The target was a SitI3 family protein from Paenibacillus, or possibly one domain of it, and the binder was a 77-residue minibinder.

Target sequence: MFYLFFLAANCPFHDVKRMVVDLLEGAEIIADSADELGLTTDAYHLTVTEGGDGVKFRSEDYRVSLDVQMWFDLYDGVDGRLNELMRFIGAVMQRHEGDCLLESNGDTAILLRKEQLVIADDSRLNGTQRFPFEHLGVSYRNDRTNVKFD

Starting binder sequence: SKEREEGLKTLLEPAKKYKKATDPKEKARKQQDFLYYLNRLARKNGAGLASKEEIEAIAKDPKLIEEAVDAIIKAGQ

Structure prediction before any mutation:
């Protein structure tokens, strides 16, 4: 089970990498290069990259200017892993005011910030359990995030 | 149709990038890019290219992903 987070960081990539390391205190760095940061935590493996087709596609679809992709691989059998994911995403959103998008399994938008409006949408996720948006620590509206294709 | 031809043409680059990738992490990223683009085109073109259900079935099966990638590369030759 994986999640993709896209961010308009609007800063040099090395500053994004520094922020991620600072926010994930105690995480093990497993890759660190000019264009990639890889970390592992107790809850997930995280890969942070700048640019790429994924960023380009979502920028077009949501009419936003995203520049960073974060790929979260959540570990099986770890209780509270979604809470940890939400805490991290919320912390990033507090440090960067730019537009951002969170997708479940790369195809289901569940969180969108566009022009300071934050929309949380778990209506298209499988199952009956509510997604733990309360751990974001930022204000949001429950609504539909689906950007329509013509 | 024109819409189908344009869809296959725009899928060619993502499919090639996936096929060329050898590092497992890079290949997973290219796979996701291909599947995202396939789904985007199906929504845009309607039932002419693939249904949502067909894309969901493809996305769950590595064998079907490989077959779809190979078919698109072949069609672009």
């Amino acid at each position: 089970m994986f999640y993709l987070f896209f961010l308009a960081a609007n800063c040099p990539f090395h500053d994004v990498k520094r922020m991620v390391v600072d926010l994930l205190e105690g995480a093990e760095i497993i890759a660190d290069s000019a264009d990639e940061l890889g970390l592992t935590t107790d809850a997930y493996h995280l890969t942070v990259t700048e640019g790429g087709d994924g960023v380009k596609f979502r920028s077009e679809d949501y009419r936003v200017s995203l520049d960073v992709q974060m790929w979260f691989d959540l570990y099986d059998g770890v209780d509270g892993r979604l809470n940890e994911l939400m805490r991290f995403i919320g912390a990033v959103m507090q440090r960067h005011e730019g537009d951002c998008l969170l997708e479940s399994n790369g195809d289901t938008a569940i969180l969108l910030r566009k022009e300071q409006l934050v929309i949380a949408d778990d209506s298209r996720l499988n199952g009956t359990q509510r997604f733990p948006f309360e751990h974001l620590g930022v204000s949001y509206r429950n609504d539909r995030t689906n950007v329509k294709f013509d | 149709s024109k819409e189908r031809e344009e869809g296959l043409k725009t899928l060619l680059e993502p499919a090639k990038k996936y096929k060329k990738a050898t590092d497992p992490k890079e290949k997973a990223r290219k796979q996701q890019d291909f599947l995202y683009y396939l789904n985007r085109l199906a929504r845009k073109n309607g039932a002419g290219l693939a249904s949502k259900e067909e894309i969901e079935a493809i996305a769950k099966d590595p064998k079907l992903i490989e077959e779809a990638v190979d078919a698109i590369i072949k069609a672009g030759q």

The site on the target combined a helical stretch (D53, G54, F57, R58, E60, D61, Y62), a strand surface (including F2, L4, E36, H45, T47, Q69, W71, D73) and loops (including G106, F149, D150). The binder met it mainly through helix 2. All structures and binding effects described here are model predictions, not experimental findings. Each step mutated the baseline, the best binder up to that point, and was compared with it.

Step 1 changed R to I at position 40. The arginine, in helix 2, formed salt bridges with target E60 and D61 and rested against D61. The variant ranked far worse, and no reliable complex emerged. Isoleucine is short and uncharged, so it probably left these acidic residues without a partner.

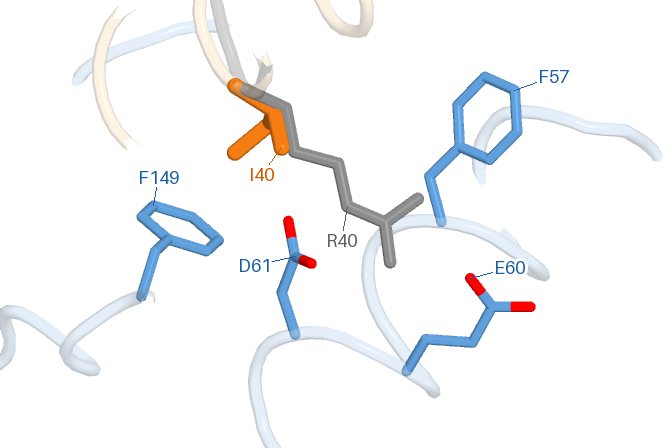
R to I at position 40, overlaid on the baseline near target F57, E60, D61 and F149, with the old side chain in gray, the new one in orange and target residues in blue. These views use one predicted model apiece and draw its polar contacts as dashes; the text goes by what most predictions agree on, which may be fewer bonds.

Step 2 substituted Q to L at position 32, in helix 2. The glutamine lay against target F2, L4 and W71 and hydrogen-bonded to the backbone of G106. The mutation was predicted to be strongly deleterious, leaving the binder's placement uncertain. Although leucine suits nonpolar neighbours, it cannot make that hydrogen bond, and its branched shape may have fitted poorly.

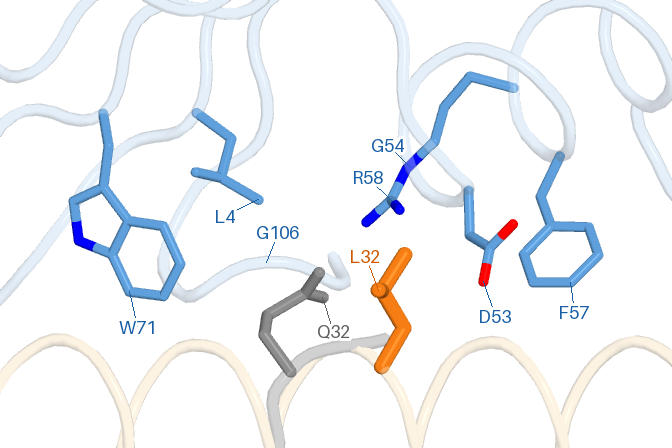
Q to L at position 32, with target residues including L4, W71 and G106.

In step 3, the mutation was K to R at position 17, a helix 1 residue that formed a salt bridge with target D53. This design ranked far worse and could not be positioned with confidence. Arginine keeps the positive charge, so the known contact did not explain the loss, though its bulkier tip may have been hard to accommodate.

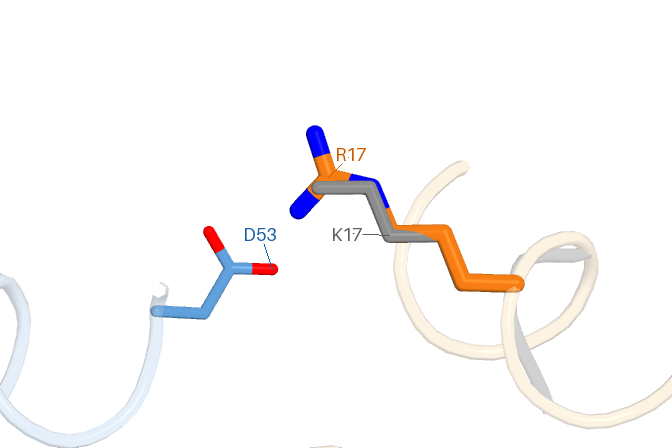
K to R at position 17, overlaid on the baseline beside target D53.

Step 4 introduced K to R at position 25, where the helix 2 lysine only grazed target H45. The predicted effect was strongly beneficial, and the variant became the baseline. R25 lay against H45, hydrogen-bonded to it and formed a salt bridge with target D73. Elsewhere, binder P14 met target F57, and binder R40 gained a hydrogen bond to the F57 backbone while losing its packing against D61. Fuller contact with the strand surface probably helped, although charge pairing need not have been the cause.

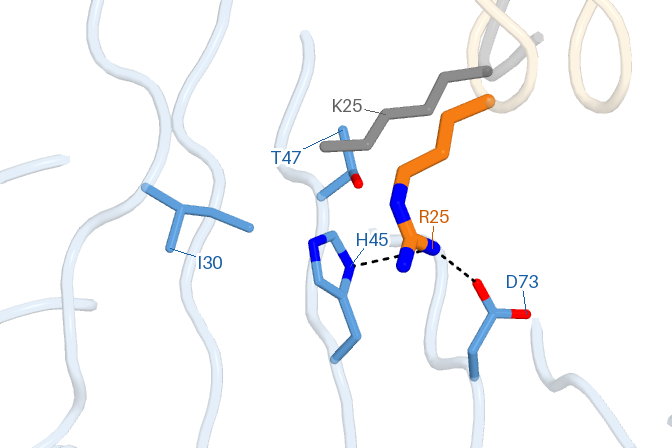
K to R at position 25, with target I30, H45, T47 and D73.

Step 5 made the mutation P to L at position 14, in helix 1, where the proline touched target F57. It ranked far better and was carried forward. L14 contacted both D53 and F57, while binder R43 moved off target F149. The longer nonpolar side chain probably covered this patch more fully, and removing a proline may also have steadied the helix.

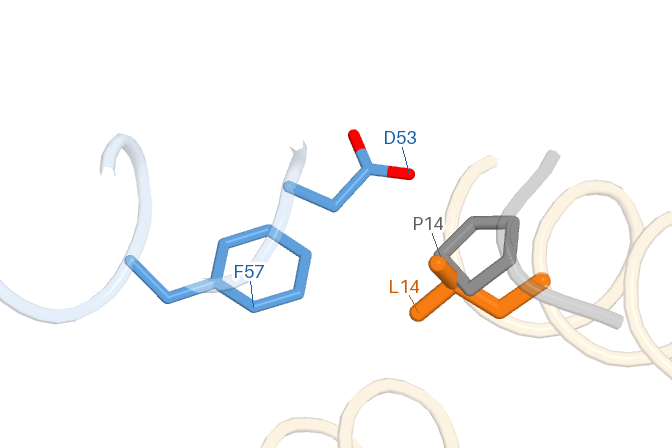
P to L at position 14, with target D53 and F57.

Step 6 changed R to E at position 40. In this baseline the arginine paired with target E60 and D61, lay against F57 and hydrogen-bonded to its backbone. The design ranked worse. The binder adopted a different arrangement, with E40 close to the like charge of target E36. Repulsion from E60 and D61 had probably made the original placement unfavorable.

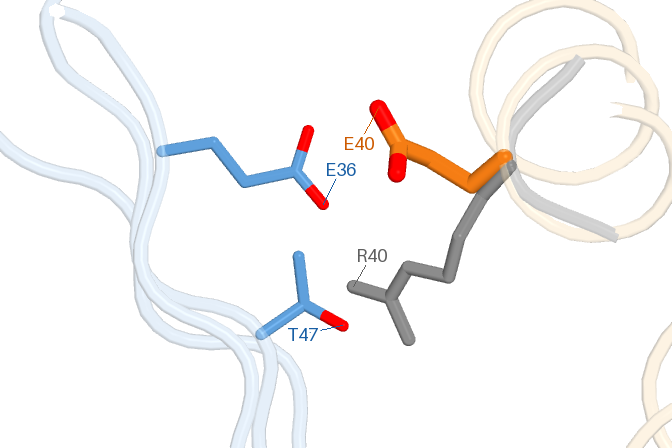
R to E at position 40, with the old binder overlaid on the variant near target E36 and T47.

For step 7, the mutation was R to N at position 29, a helix 2 residue that formed a salt bridge with target E36 and leaned on W71. It was predicted to be neutral and was not kept. N29 still touched W71 and hydrogen-bonded to target Q69, suggesting that another polar contact could stand in for the salt bridge.

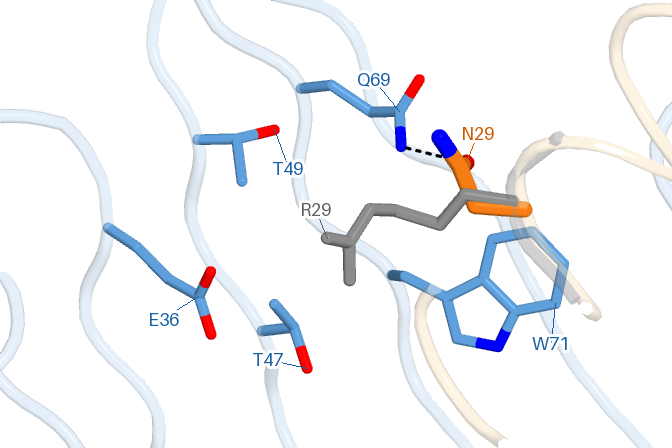
R to N at position 29, with target residues including E36, Q69 and W71.

Step 8 substituted R to Y at position 43, where the helix 2 arginine now paired with target D150. The ranking was essentially unchanged, so the baseline stayed. Y43 settled against target F149, and binder Y36 gained a hydrogen bond to target K148. These loop contacts apparently offered no advantage over the one they replaced.

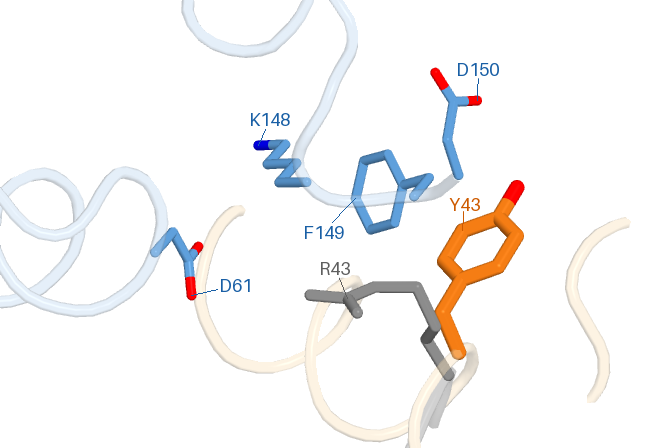
R to Y at position 43, with target D61, K148, F149 and D150.

Step 9 changed R to M at position 25. The arginine touched and hydrogen-bonded to target H45 and formed a salt bridge with D73. The variant ranked level with the baseline and was not adopted. M25 lay against target T47 and W71 instead. This suggested that the position benefited from a long side chain seated on the strands, through either polar or nonpolar contacts.

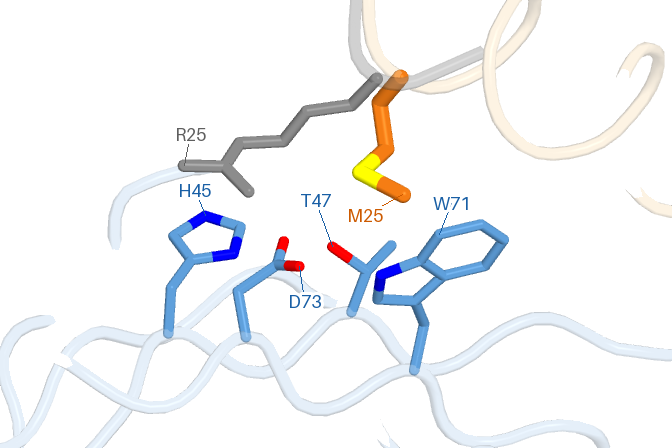
R to M at position 25, with target H45, T47, W71 and D73.

In step 10, the mutation was R to E at position 43, reversing the charge of the residue paired with target D150. The prediction was neutral, and R43 was retained. E43 made no persistent contact with the target. Since tyrosine had also been tolerated, this position probably contributed little.

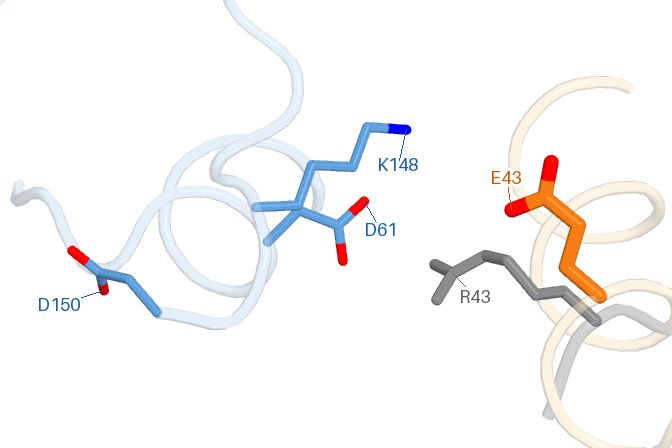
R to E at position 43, with target D61, K148 and D150.

Step 11 combined A to I at position 28 with Y to M at position 36, both in helix 2. The alanine touched target W71, while the tyrosine lay against F57, R58 and D61 and hydrogen-bonded to D61. Together the mutations were predicted to be strongly deleterious, and no dependable binding arrangement was found. Losing the ring and hydroxyl of Y36 was a plausible cause, but an effect of the branched isoleucine could not be excluded.

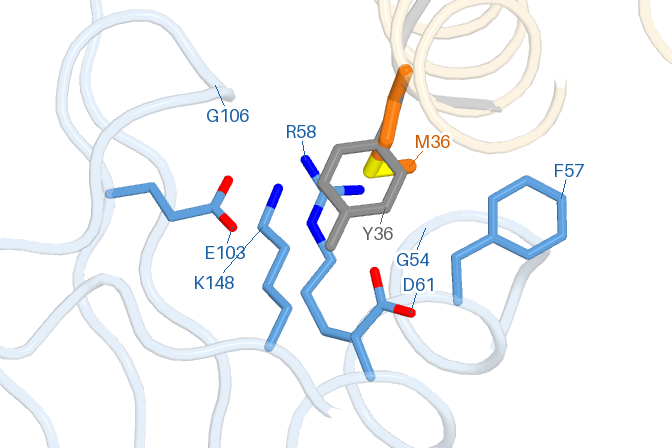
Y to M at position 36, overlaid on the baseline among target residues including F57, R58 and D61.

Step 12 paired R to D at position 29 with R to N at position 40. R29 had contacted target E36 and W71, and R40 had engaged F57, E60 and D61. The design ranked far worse. The binder sat differently, with D29 touching target F57 and pairing with R58, and N40 hydrogen-bonding to T47. Removing two positive charges and adding a negative one probably suited this acidic site poorly.

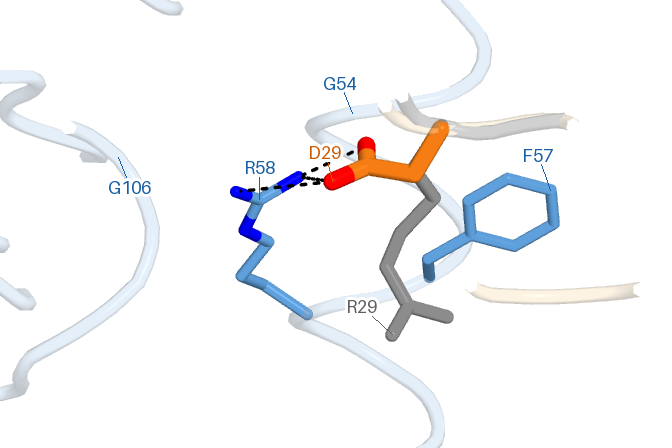
R to D at position 29, with the old binder overlaid on the variant near target G54, F57, R58 and G106.

Step 13 made the mutation R to N at position 40 alone, replacing the partner of target F57, E60 and D61. It ranked worse. The binder shifted, N40 hydrogen-bonded to target T47, and binder A28 and Q32 lost their packing against W71 and G106, respectively. As with isoleucine and glutamate, the likely cause was the absence of a long, positive side chain. The larger loss in step 12 suggested that aspartate at position 29 had added to the penalty there.

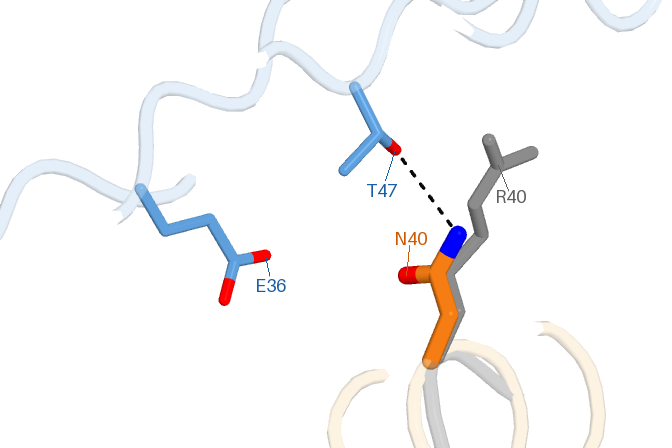
R to N at position 40, with the old binder overlaid on the variant near target E36 and T47.

Step 14 combined L to E at position 35, in helix 2, with L to K at position 64, in helix 4. Neither leucine had lasting contact with the target. The pair was predicted to be beneficial and entered the baseline. The new residues also stayed clear of the target, but binder R40, R43 and K44 came to rest on target F149, while Q32 lost its packing against G106. The gain was probably indirect, perhaps from a small adjustment of the binder's helices, and could not be assigned to either mutation.

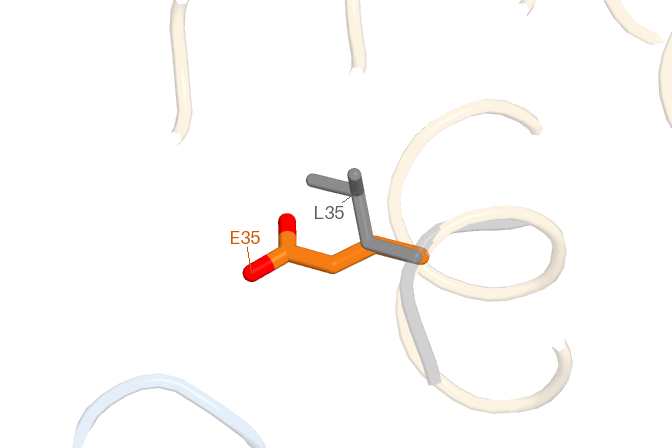
L to E at position 35, with no target residue near enough to be shown.

Step 15 changed A to Y at position 28, where the alanine touched target W71. The design ranked about the same and was not carried forward. Y28 kept that contact and also reached target F2. There was evidently room for a large ring, but the extra contact brought no predicted benefit.

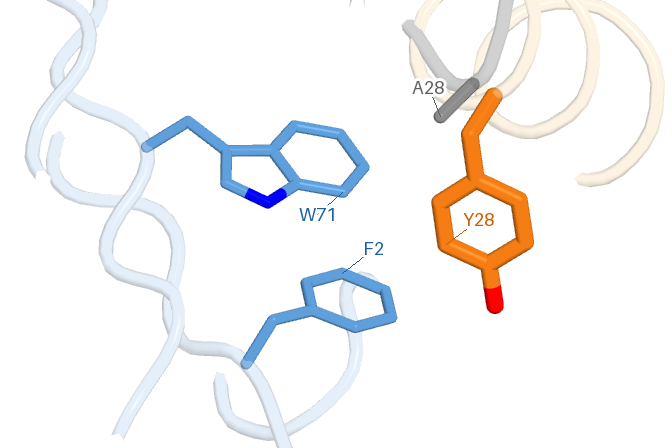
A to Y at position 28, with target F2 and W71.

Step 16 introduced Y to I at position 36 and K to V at position 44. The tyrosine had lain against target F57, R58 and D61 and hydrogen-bonded to D61, and the helix 2 lysine had touched F149. This variant ranked far worse. In a changed arrangement, I36 met target W71 and V44 only brushed target I30. Loss of the tyrosine's broad contact may have released helix 2, although the two mutations were not separated.

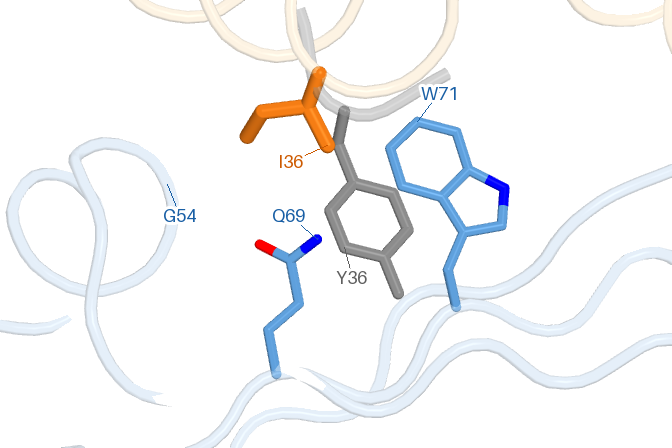
Y to I at position 36, with the old binder overlaid on the variant near target G54, Q69 and W71.

Step 17 joined D to N at position 33 with Y to A at position 36. The helix 2 aspartate sat against target D53, despite their like charges, and hydrogen-bonded to the G54 backbone. The tyrosine engaged F57, R58 and D61. The combination was predicted to be strongly deleterious. The binder was repositioned, with N33 hydrogen-bonding to target R58, D107 and the G106 backbone, and A36 touching W71. Any relief of charge repulsion was apparently outweighed. Every variant lacking Y36 had ranked far worse, which implicated the tyrosine, though each also carried a second mutation.

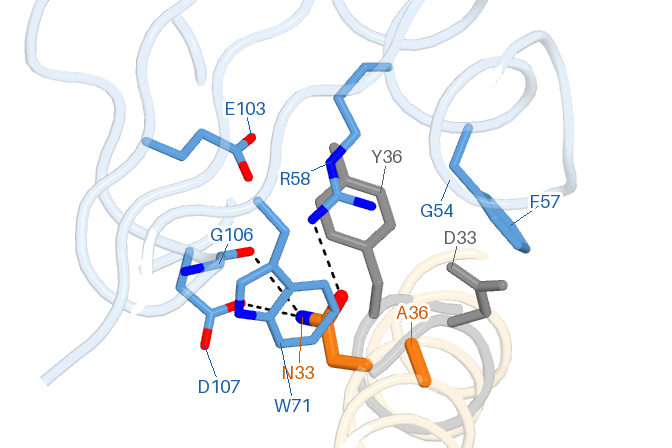
D to N at position 33 and Y to A at position 36, with target residues including R58, W71, G106 and D107.

The best design overall came from step 14. It carried P to L at position 14, K to R at position 25, L to E at position 35 and L to K at position 64. It ranked far better than the starting binder, and its interface was predicted with confidence.

Final binder sequence: SKEREEGLKTLLELAKKYKKATDPREKARKQQDFEYYLNRLARKNGAGLASKEEIEAIAKDPKKIEEAVDAIIKAGQ

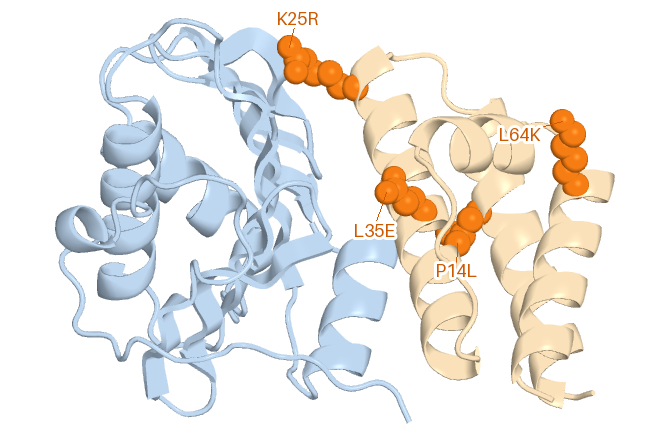
The final complex, with the target in pale blue, the binder in pale orange and the side chains that differ from the start as orange spheres.

Overall, the predictions favored a binder that engaged both the target's acidic helical stretch and the strand surface around W71. On the helical side, they favored arginine at binder position 40 to meet E60 and D61, lysine at 17 to pair with D53, and nonpolar leucine at 14 to cover F57. Tyrosine at 36, set against F57, R58 and D61, also appeared important, on less direct evidence. On the strand side, they favored glutamine at 32, which combined contact with F2, L4 and W71 with a hydrogen bond to G106, and either arginine or methionine at 25. Glutamate at 35 and lysine at 64 helped as a pair without touching the target.

There was latitude at binder positions 28 (alanine or tyrosine), 29 (arginine or asparagine) and 43 (arginine, tyrosine or glutamate). The predictions argued against removing the positive charge at 40, placing leucine at 32 or arginine at 17, and, more tentatively, giving up the tyrosine at 36 or placing an acid at 29.